Redesigning a minibinder against a UPF0029 domain-containing protein

The target was a UPF0029 domain-containing protein from Burkholderiaceae, possibly a single domain of it, with this sequence: MRAYTDAIANAMQSAQRVERIAYTELAIEIDYSDETRVRHWLDQHGHTLAASAYGMKVGLVVRLPASTEASARNELRDLTHGRGVFRDVE

The starting design was a helical minibinder of 68 residues: SRRLRKRMRVLLSFLRRGVEQGAYKSERRLARSFGRVVEQLKDEMDEDDERYLQELFEEVRRHFRALQ

Computed backbone of the complex, before any changes:
Amino acid sequence: MRAYTDAIANAMQSAQRVERIAYTELAIEIDYSDETRVRHWLDQHGHTLAASAYGMKVGLVVRLPASTEASARNELRDLTHGRGVFRDVE
Amino acid sequence: SRRLRKRMRVLLSFLRRGVEQGAYKSERRLARSFGRVVEQLKDEMDEDDERYLQELFEEVRRHFRALQ
Repeated sequence: MRAYTDAIANAMQSAQRVERIAYTELAIEIDYSDETRVRHWLDQHGHTLAASAYGMKVGLVVRLPASTEASARNELRDLTHGRGVFRDVE
Repeated sequence: SRRLRKRMRVLLSFLRRGVEQGAYKSERRLARSFGRVVEQLKDEMDEDDERYLQELFEEVRRHFRALQ
């Protein structure tokens, strides 16, 4: 009896943790020359491109787990060689 | 929702910066770019969201006209 109850409790805890992944949206403007590399990076990490806008630069809105935001900012800055400009909106 | 409205503000800020940088040769081209924003969001918007997005675009359009 206790073994089955513990297994159910563990499964429910795991499901609750998965359902509580907090997501955030990260906005960046990049040069057109960087777009393919950035899109490849998104695919490699399984991040979602929520929206885009094309003007003089490419505007991207990326949806990713909030816990990965800091590392994503660093990586995107590196792969755009500092040309990418983050656009935070409140 | 709040997240959708924030995304709208970001997307329209991209358009506004494009206006300031001379990315749009005409108001028709600006409107075409807005149409692509609408296409990306249409399945997530209710009537109030659509009105909000349109209001954001009207401000960008007014800005475009002021710079002509």

The site lay mostly on the target's beta strands, in the stretches from Tyr23 to Glu29 and from Ala50 to Arg63, with loops supplying Gly55, Met56, Arg87, Val89 and Glu90. Every structure and binding outcome described here was computed, and none was measured.

Each mutant was made from the best design so far, called the template, and compared with it. Mutations always refer to the binder. The first template was the starting design, which could not be placed on the target with confidence.

1. Gln40His changed a residue in the binder's second helix that had no assignable contacts. The mutant was annotated as lowering predicted affinity. It too lacked a reliable pose, so contacts could not explain the loss.

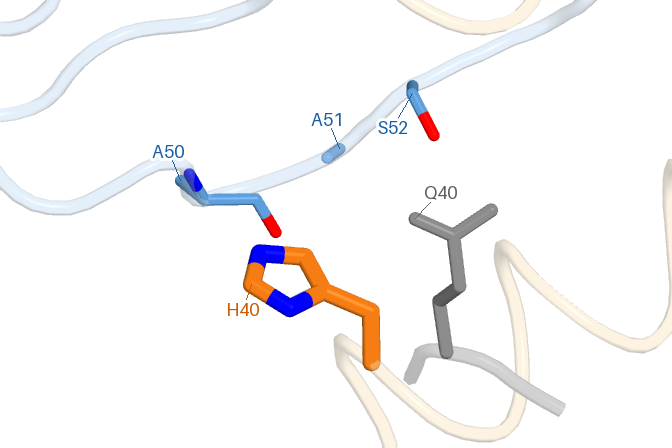
Gln40His, with the old side chain in gray, the new one in orange, and target residues Ala50, Ala51 and Ser52 in blue. Throughout, dashed lines are the polar contacts of just the one model drawn; the text goes by what most predictions agree on, which may be fewer bonds.

2. Arg9Thr in the first helix was paired with Tyr24Gln in the loop between the helices, and neither old residue had a known partner. When both were applied, contact with the target was expected to weaken. No dependable complex emerged, and the cost of losing a charge could not be separated from that of losing an aromatic ring.

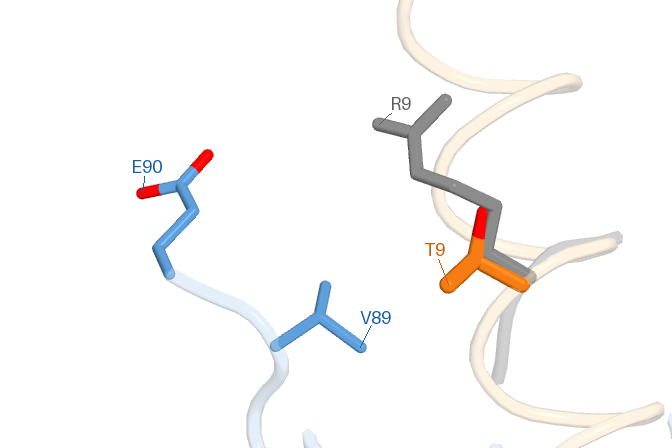
Arg9Thr, shown with target residues Val89 and Glu90.

3. Val10Ala shortened a first-helix side chain while Tyr24Phe removed a hydroxyl from the loop, again at positions without defined contacts. The predicted outcome was a loss of binding. The binder's placement stayed uncertain, leaving the cause open.

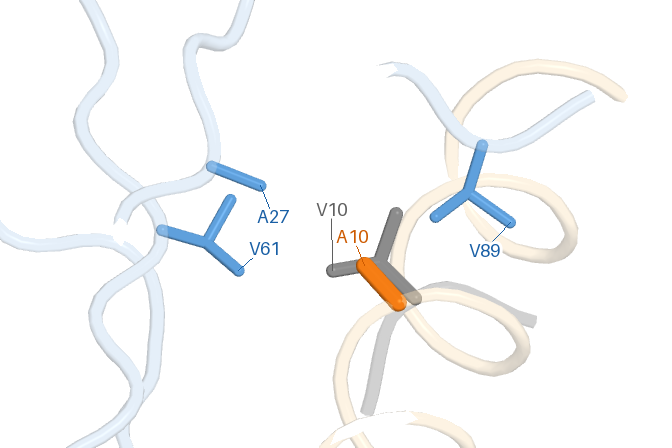
Val10Ala, shown with target residues Ala27, Val61 and Val89.

4. Arg7Val in the first helix came with Ala23Met in the loop, both replacing residues whose partners were unknown. With these mutations, the binder was predicted to bind less avidly. There was still no trustworthy pose to interpret, although valine is generally a poorer helix former than arginine.

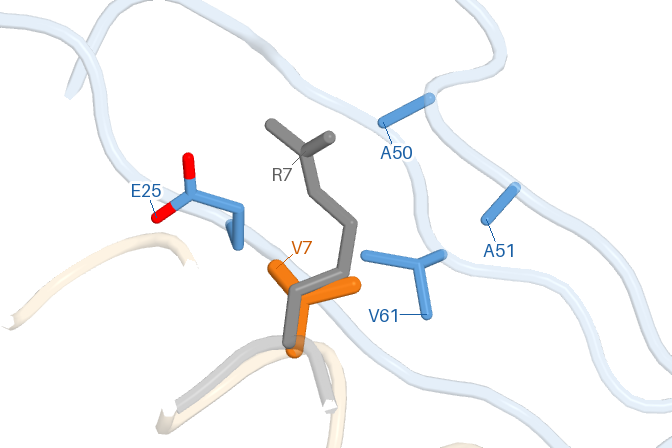
Arg7Val, shown with target residues Glu25, Ala50, Ala51 and Val61.

5. Arg3Gln and Ser33Gln put a glutamine into each helix, in place of residues with no established contacts. The computed effect on binding, judged against the template, was an improvement. The binder now took up a well-defined pose, in which its Gln3 lay against target Glu25 and hydrogen-bonded to it, while its Gln33 grazed target Tyr54. Glutamine suits helices and can both donate and accept hydrogen bonds, so either mutation could have helped. This double mutant became the template.

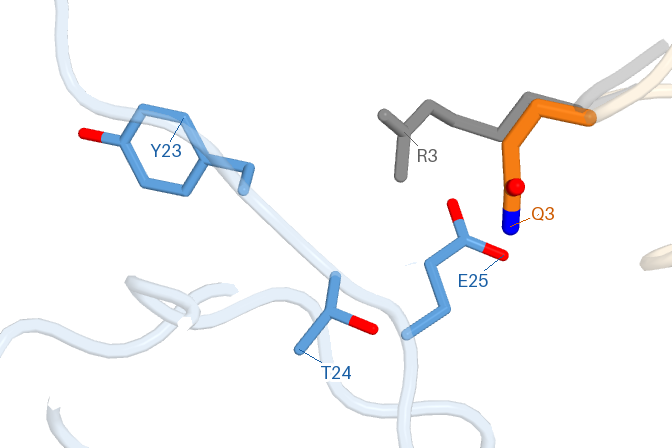
Arg3Gln, shown with target residues Tyr23, Thr24 and Glu25.

6. Arg17Asn replaced a first-helix arginine with mixed surroundings. It had rested against target Glu29 and Arg87, forming a salt bridge with the former while sitting near the like charge of the latter. The mutation seemed to leave predicted affinity lower, and the pose became uncertain. Short, neutral asparagine could not keep the salt bridge, which probably mattered more than any relief from repulsion.

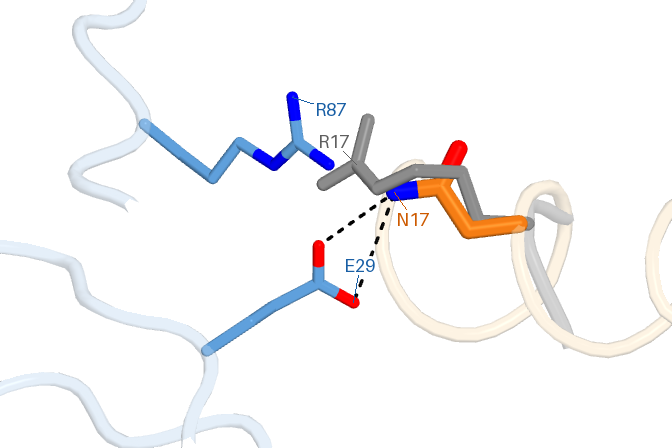
Arg17Asn, shown with target residues Glu29 and Arg87.

7. Arg17Tyr put a large aromatic side chain in place of the same arginine beside target Glu29 and Arg87. The prediction marked this mutant as affinity-lowering, and gave it no reliable placement. Since neither a small nor a large neutral residue had stood in for arginine, its positive charge and reach were probably what suited this spot.

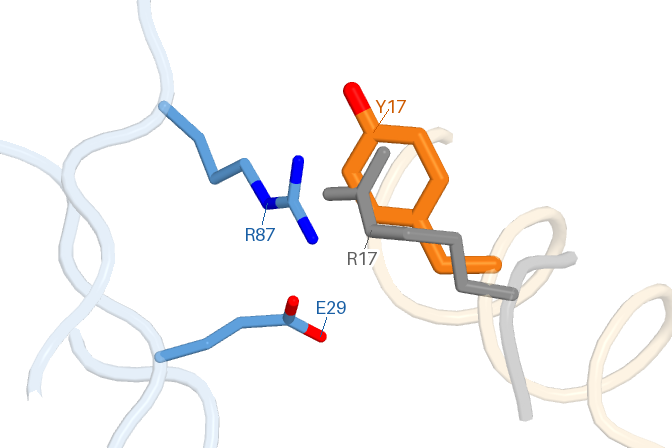
Arg17Tyr, shown with target residues Glu29 and Arg87.

8. Ala23Met was combined with Gln40Ser. The loop alanine had nestled against target Gly55 and Met56, and the glutamine had touched target Ala51 and hydrogen-bonded to the backbone of target Ser52. With both applied, contact with the target was expected to weaken greatly. The complex was no longer well defined. Methionine may have crowded the target's loop, and serine may have been too short to reach the strand, but their shares of the loss were unknown.

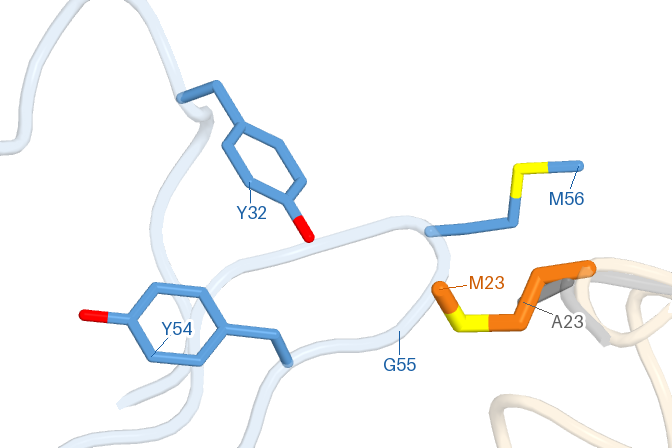
Ala23Met overlaid on the template's pose, with target residues Tyr32, Tyr54, Gly55 and Met56.

9. Gln3Ala and Lys6Ala trimmed two side chains early in the first helix. The glutamine had hydrogen-bonded to target Glu25, and the lysine had leaned on target Val89. The modelled outcome was a loss of binding, and no firm pose remained. Alanine offers neither an amide nor a long aliphatic stem, so the loss of either contact could have been responsible.

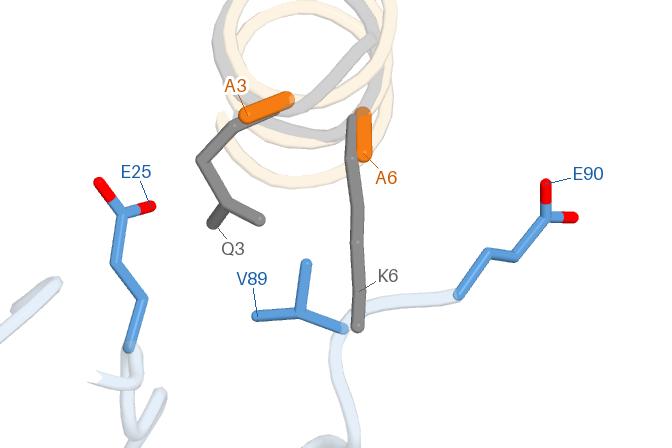
Gln3Ala and Lys6Ala, shown with target residues Glu25, Val89 and Glu90.

10. Gln40Leu exchanged the glutamine that met target Ala51 and the backbone of target Ser52 for a nonpolar residue of similar size. With this mutation, the binder was predicted to bind far less avidly, and it could not be positioned reliably. Leucine can pack, but its side chain cannot hydrogen-bond, which pointed to the amide as the important feature. Histidine had also fared worse here in the starting design, suggesting that polarity alone was not enough.

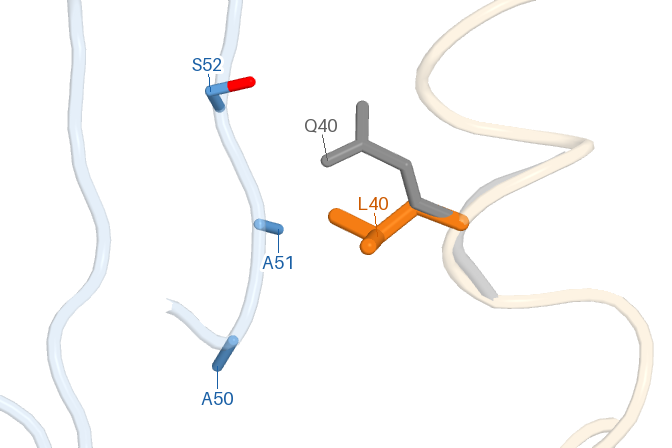
Gln40Leu overlaid on the template's pose, with target residues Ala50, Ala51 and Ser52.

11. Leu11Tyr enlarged a first-helix residue that had sat against target Ala51, Ser52 and Val61. The predicted effect on binding, relative to the template, was a large reduction. No convincing pose was found. The leucine lay on a surface of small side chains, where the helix presumably ran too close to the strands to admit a rigid phenol ring.

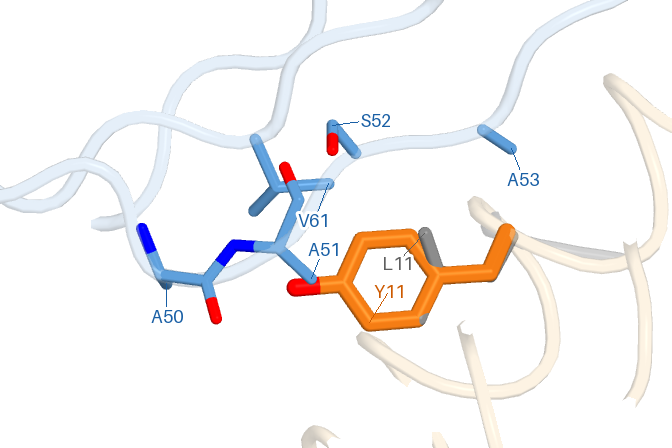
Leu11Tyr overlaid on the template's pose, with target residues Ala50 to Ala53 and Val61.

12. Gly22Trp placed the largest side chain at a loop position that had only brushed target Met56. It appeared to leave computed affinity lower, with the binder's placement in doubt. The faint original contact explained little, but the loop may have needed glycine's backbone freedom or lacked room for an indole.

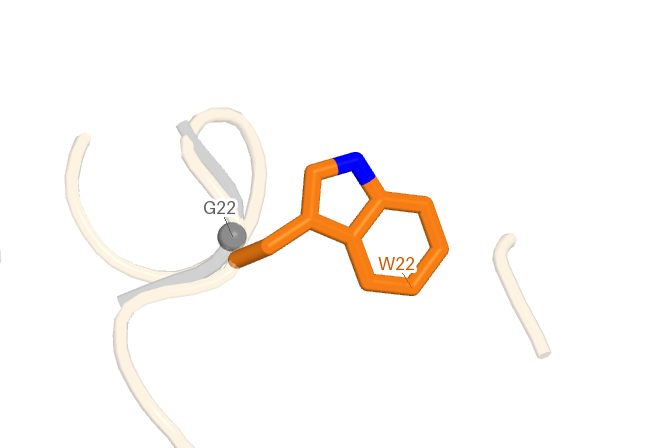
Gly22Trp, with no target residue near enough to be drawn.

13. Arg7Gln was paired with Ala23Leu. The arginine had formed a salt bridge with target Glu25 and lain across target Ala50 and Val61, while the alanine had met target Gly55 and Met56. The mutant was annotated as lowering predicted affinity, and its contacts could not be assigned. Either the lost charge or the added bulk could have been the cause. Every mutant that enlarged binder Ala23 had fared worse, though each carried a second mutation.

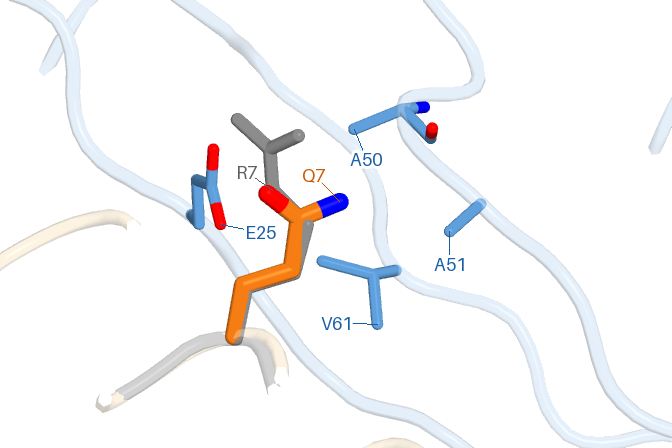
Arg7Gln overlaid on the template's pose, with target residues Glu25, Ala50, Ala51 and Val61.

14. Phe14Met came with Gln40Asn. From the first helix, the phenylalanine had contacted target Glu29, Ala53, Gly59, Leu60 and Arg87, and the glutamine had reached target Ala51 and Ser52. When both mutations were applied, binding was predicted to weaken. The pose lost its definition. Flexible methionine may have filled the ring's space poorly, or asparagine may have held its amide one carbon short of the target backbone.

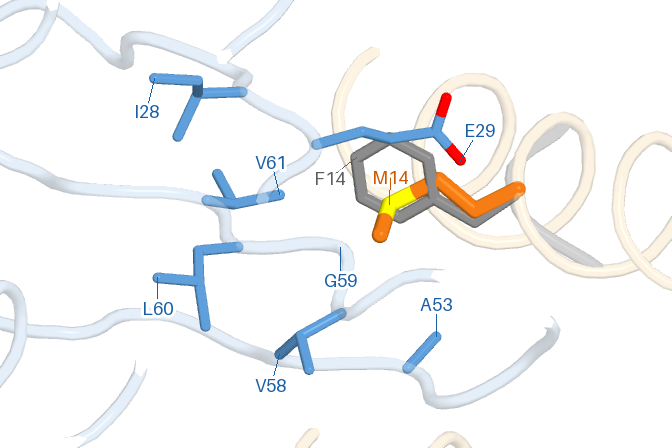
Phe14Met overlaid on the template's pose, with target residues including Glu29, Ala53, Gly59 and Leu60.

15. Phe14Thr and Arg17Leu replaced that same broadly packed ring together with the arginine that paired with target Glu29. The predicted outcome was no real change in binding. However, the binder adopted a different pose, in which neither new residue kept a consistent contact with the target. The tie therefore probably reflected another way of docking and did not show that the old residues were dispensable in the original one. The template was retained.

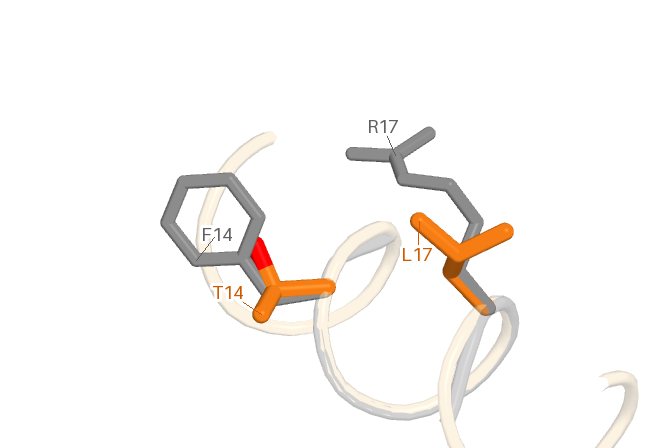
Phe14Thr and Arg17Leu, with the old binder overlaid on the new pose and no target residue near enough to be drawn.

16. Leu11Ile moved the branch point of the side chain that lay on target Ala51, Ser52 and Val61. With this mutation, the binder was predicted to bind more avidly. The isoleucine kept target Ala51 and Ser52 and met Ala53 in place of Val61. Nearby, binder Arg7 traded target Val61 for Ala51, and binder Gln40 stopped packing against that alanine. Unlike tyrosine, isoleucine preserved leucine's size and nonpolar character, and its shape may have fitted the strand better. This mutant became the template.

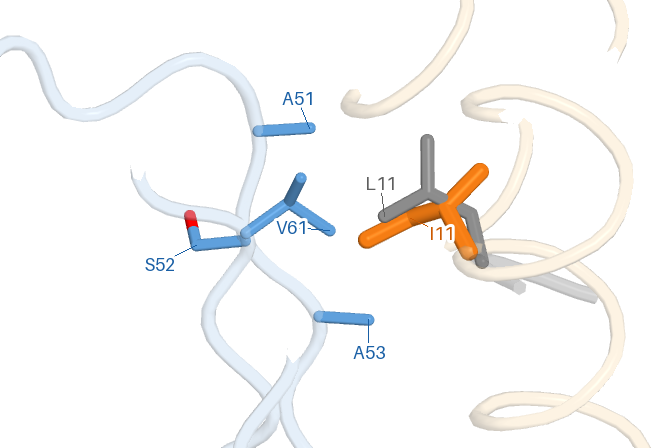
Leu11Ile, shown with target residues Ala51, Ser52, Ala53 and Val61.

17. Lys6Arg and Gly35Arg introduced an arginine into each helix. In this template the lysine only skimmed target Val89, and the glycine had no lasting contact with the target. The computed effect on binding, judged against the template, was a large improvement. Binder Arg6 lightly touched target Glu25 and Val89, and binder Arg35 found no regular partner. Elsewhere, binder Arg7 regained target Val61 and binder Gln40 regained target Ala51. These small changes did not fully explain the gain. Replacing glycine may have steadied the second helix, and arginine at position 6 may have suited the nearby glutamate, but neither was tested alone. Both mutations were kept.

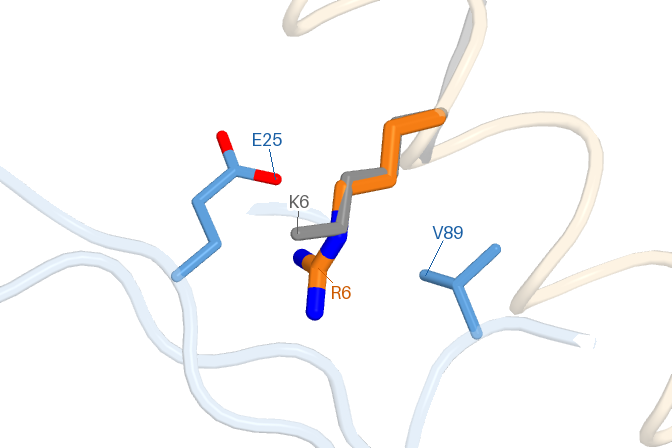
Lys6Arg, shown with target residues Glu25 and Val89.

The best design overall carried Arg3Gln, Lys6Arg, Leu11Ile, Ser33Gln and Gly35Arg. It had a confidently modelled interface and was predicted to bind far better than the starting design. Its sequence was: SRQLRRRMRVILSFLRRGVEQGAYKSERRLARQFRRVVEQLKDEMDEDDERYLQELFEEVRRHFRALQ

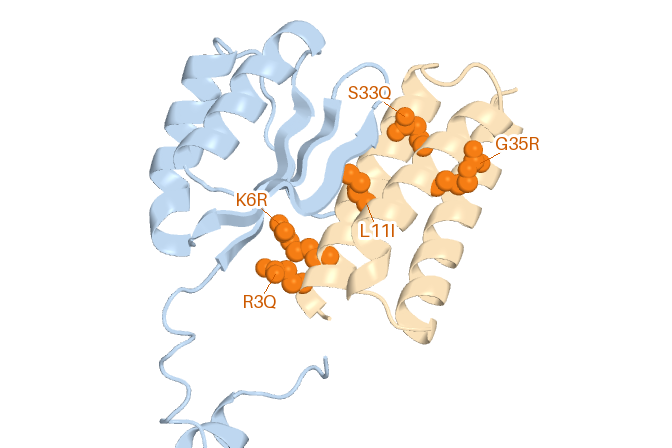
The whole final complex, with the target in pale blue, the binder in pale orange, and side chains that differ from the start as orange spheres.

Against this target, the predictions favored a first helix with a nonpolar center flanked by positive charges. In the center, binder Ile11 lay along target Ala51 to Ala53, binder Phe14 covered the patch around target Gly59 and Leu60, and binder Val10 met target Val89. On either side, binder Arg7 and Arg17 formed salt bridges with target Glu25 and Glu29, respectively. Toward the helix ends, binder Gln3 rested on target Glu25 and binder Gln21 on target Met56.

From the loop and second helix, the predictions favored a close fit and hydrogen bonds to the target's backbone. The binder's small Ala23 sat against target Gly55 and Met56, its Tyr24 and Gln33 bonded to the backbone of target Tyr54, and its Gln40 bonded to both the backbone and side chain of target Ser52. Arginines at binder positions 6 and 35 were favored as a pair, despite little direct contact.

The binder changes that the predictions most clearly disfavored were replacing Gln40, placing a bulky ring at position 11 or 22, and removing the charge at position 17 on its own. On the weaker evidence of double mutants, they also argued against enlarging Ala23, neutralizing Arg7, trimming positions 3 and 6 to alanine, or giving up the ring of Phe14 in this pose.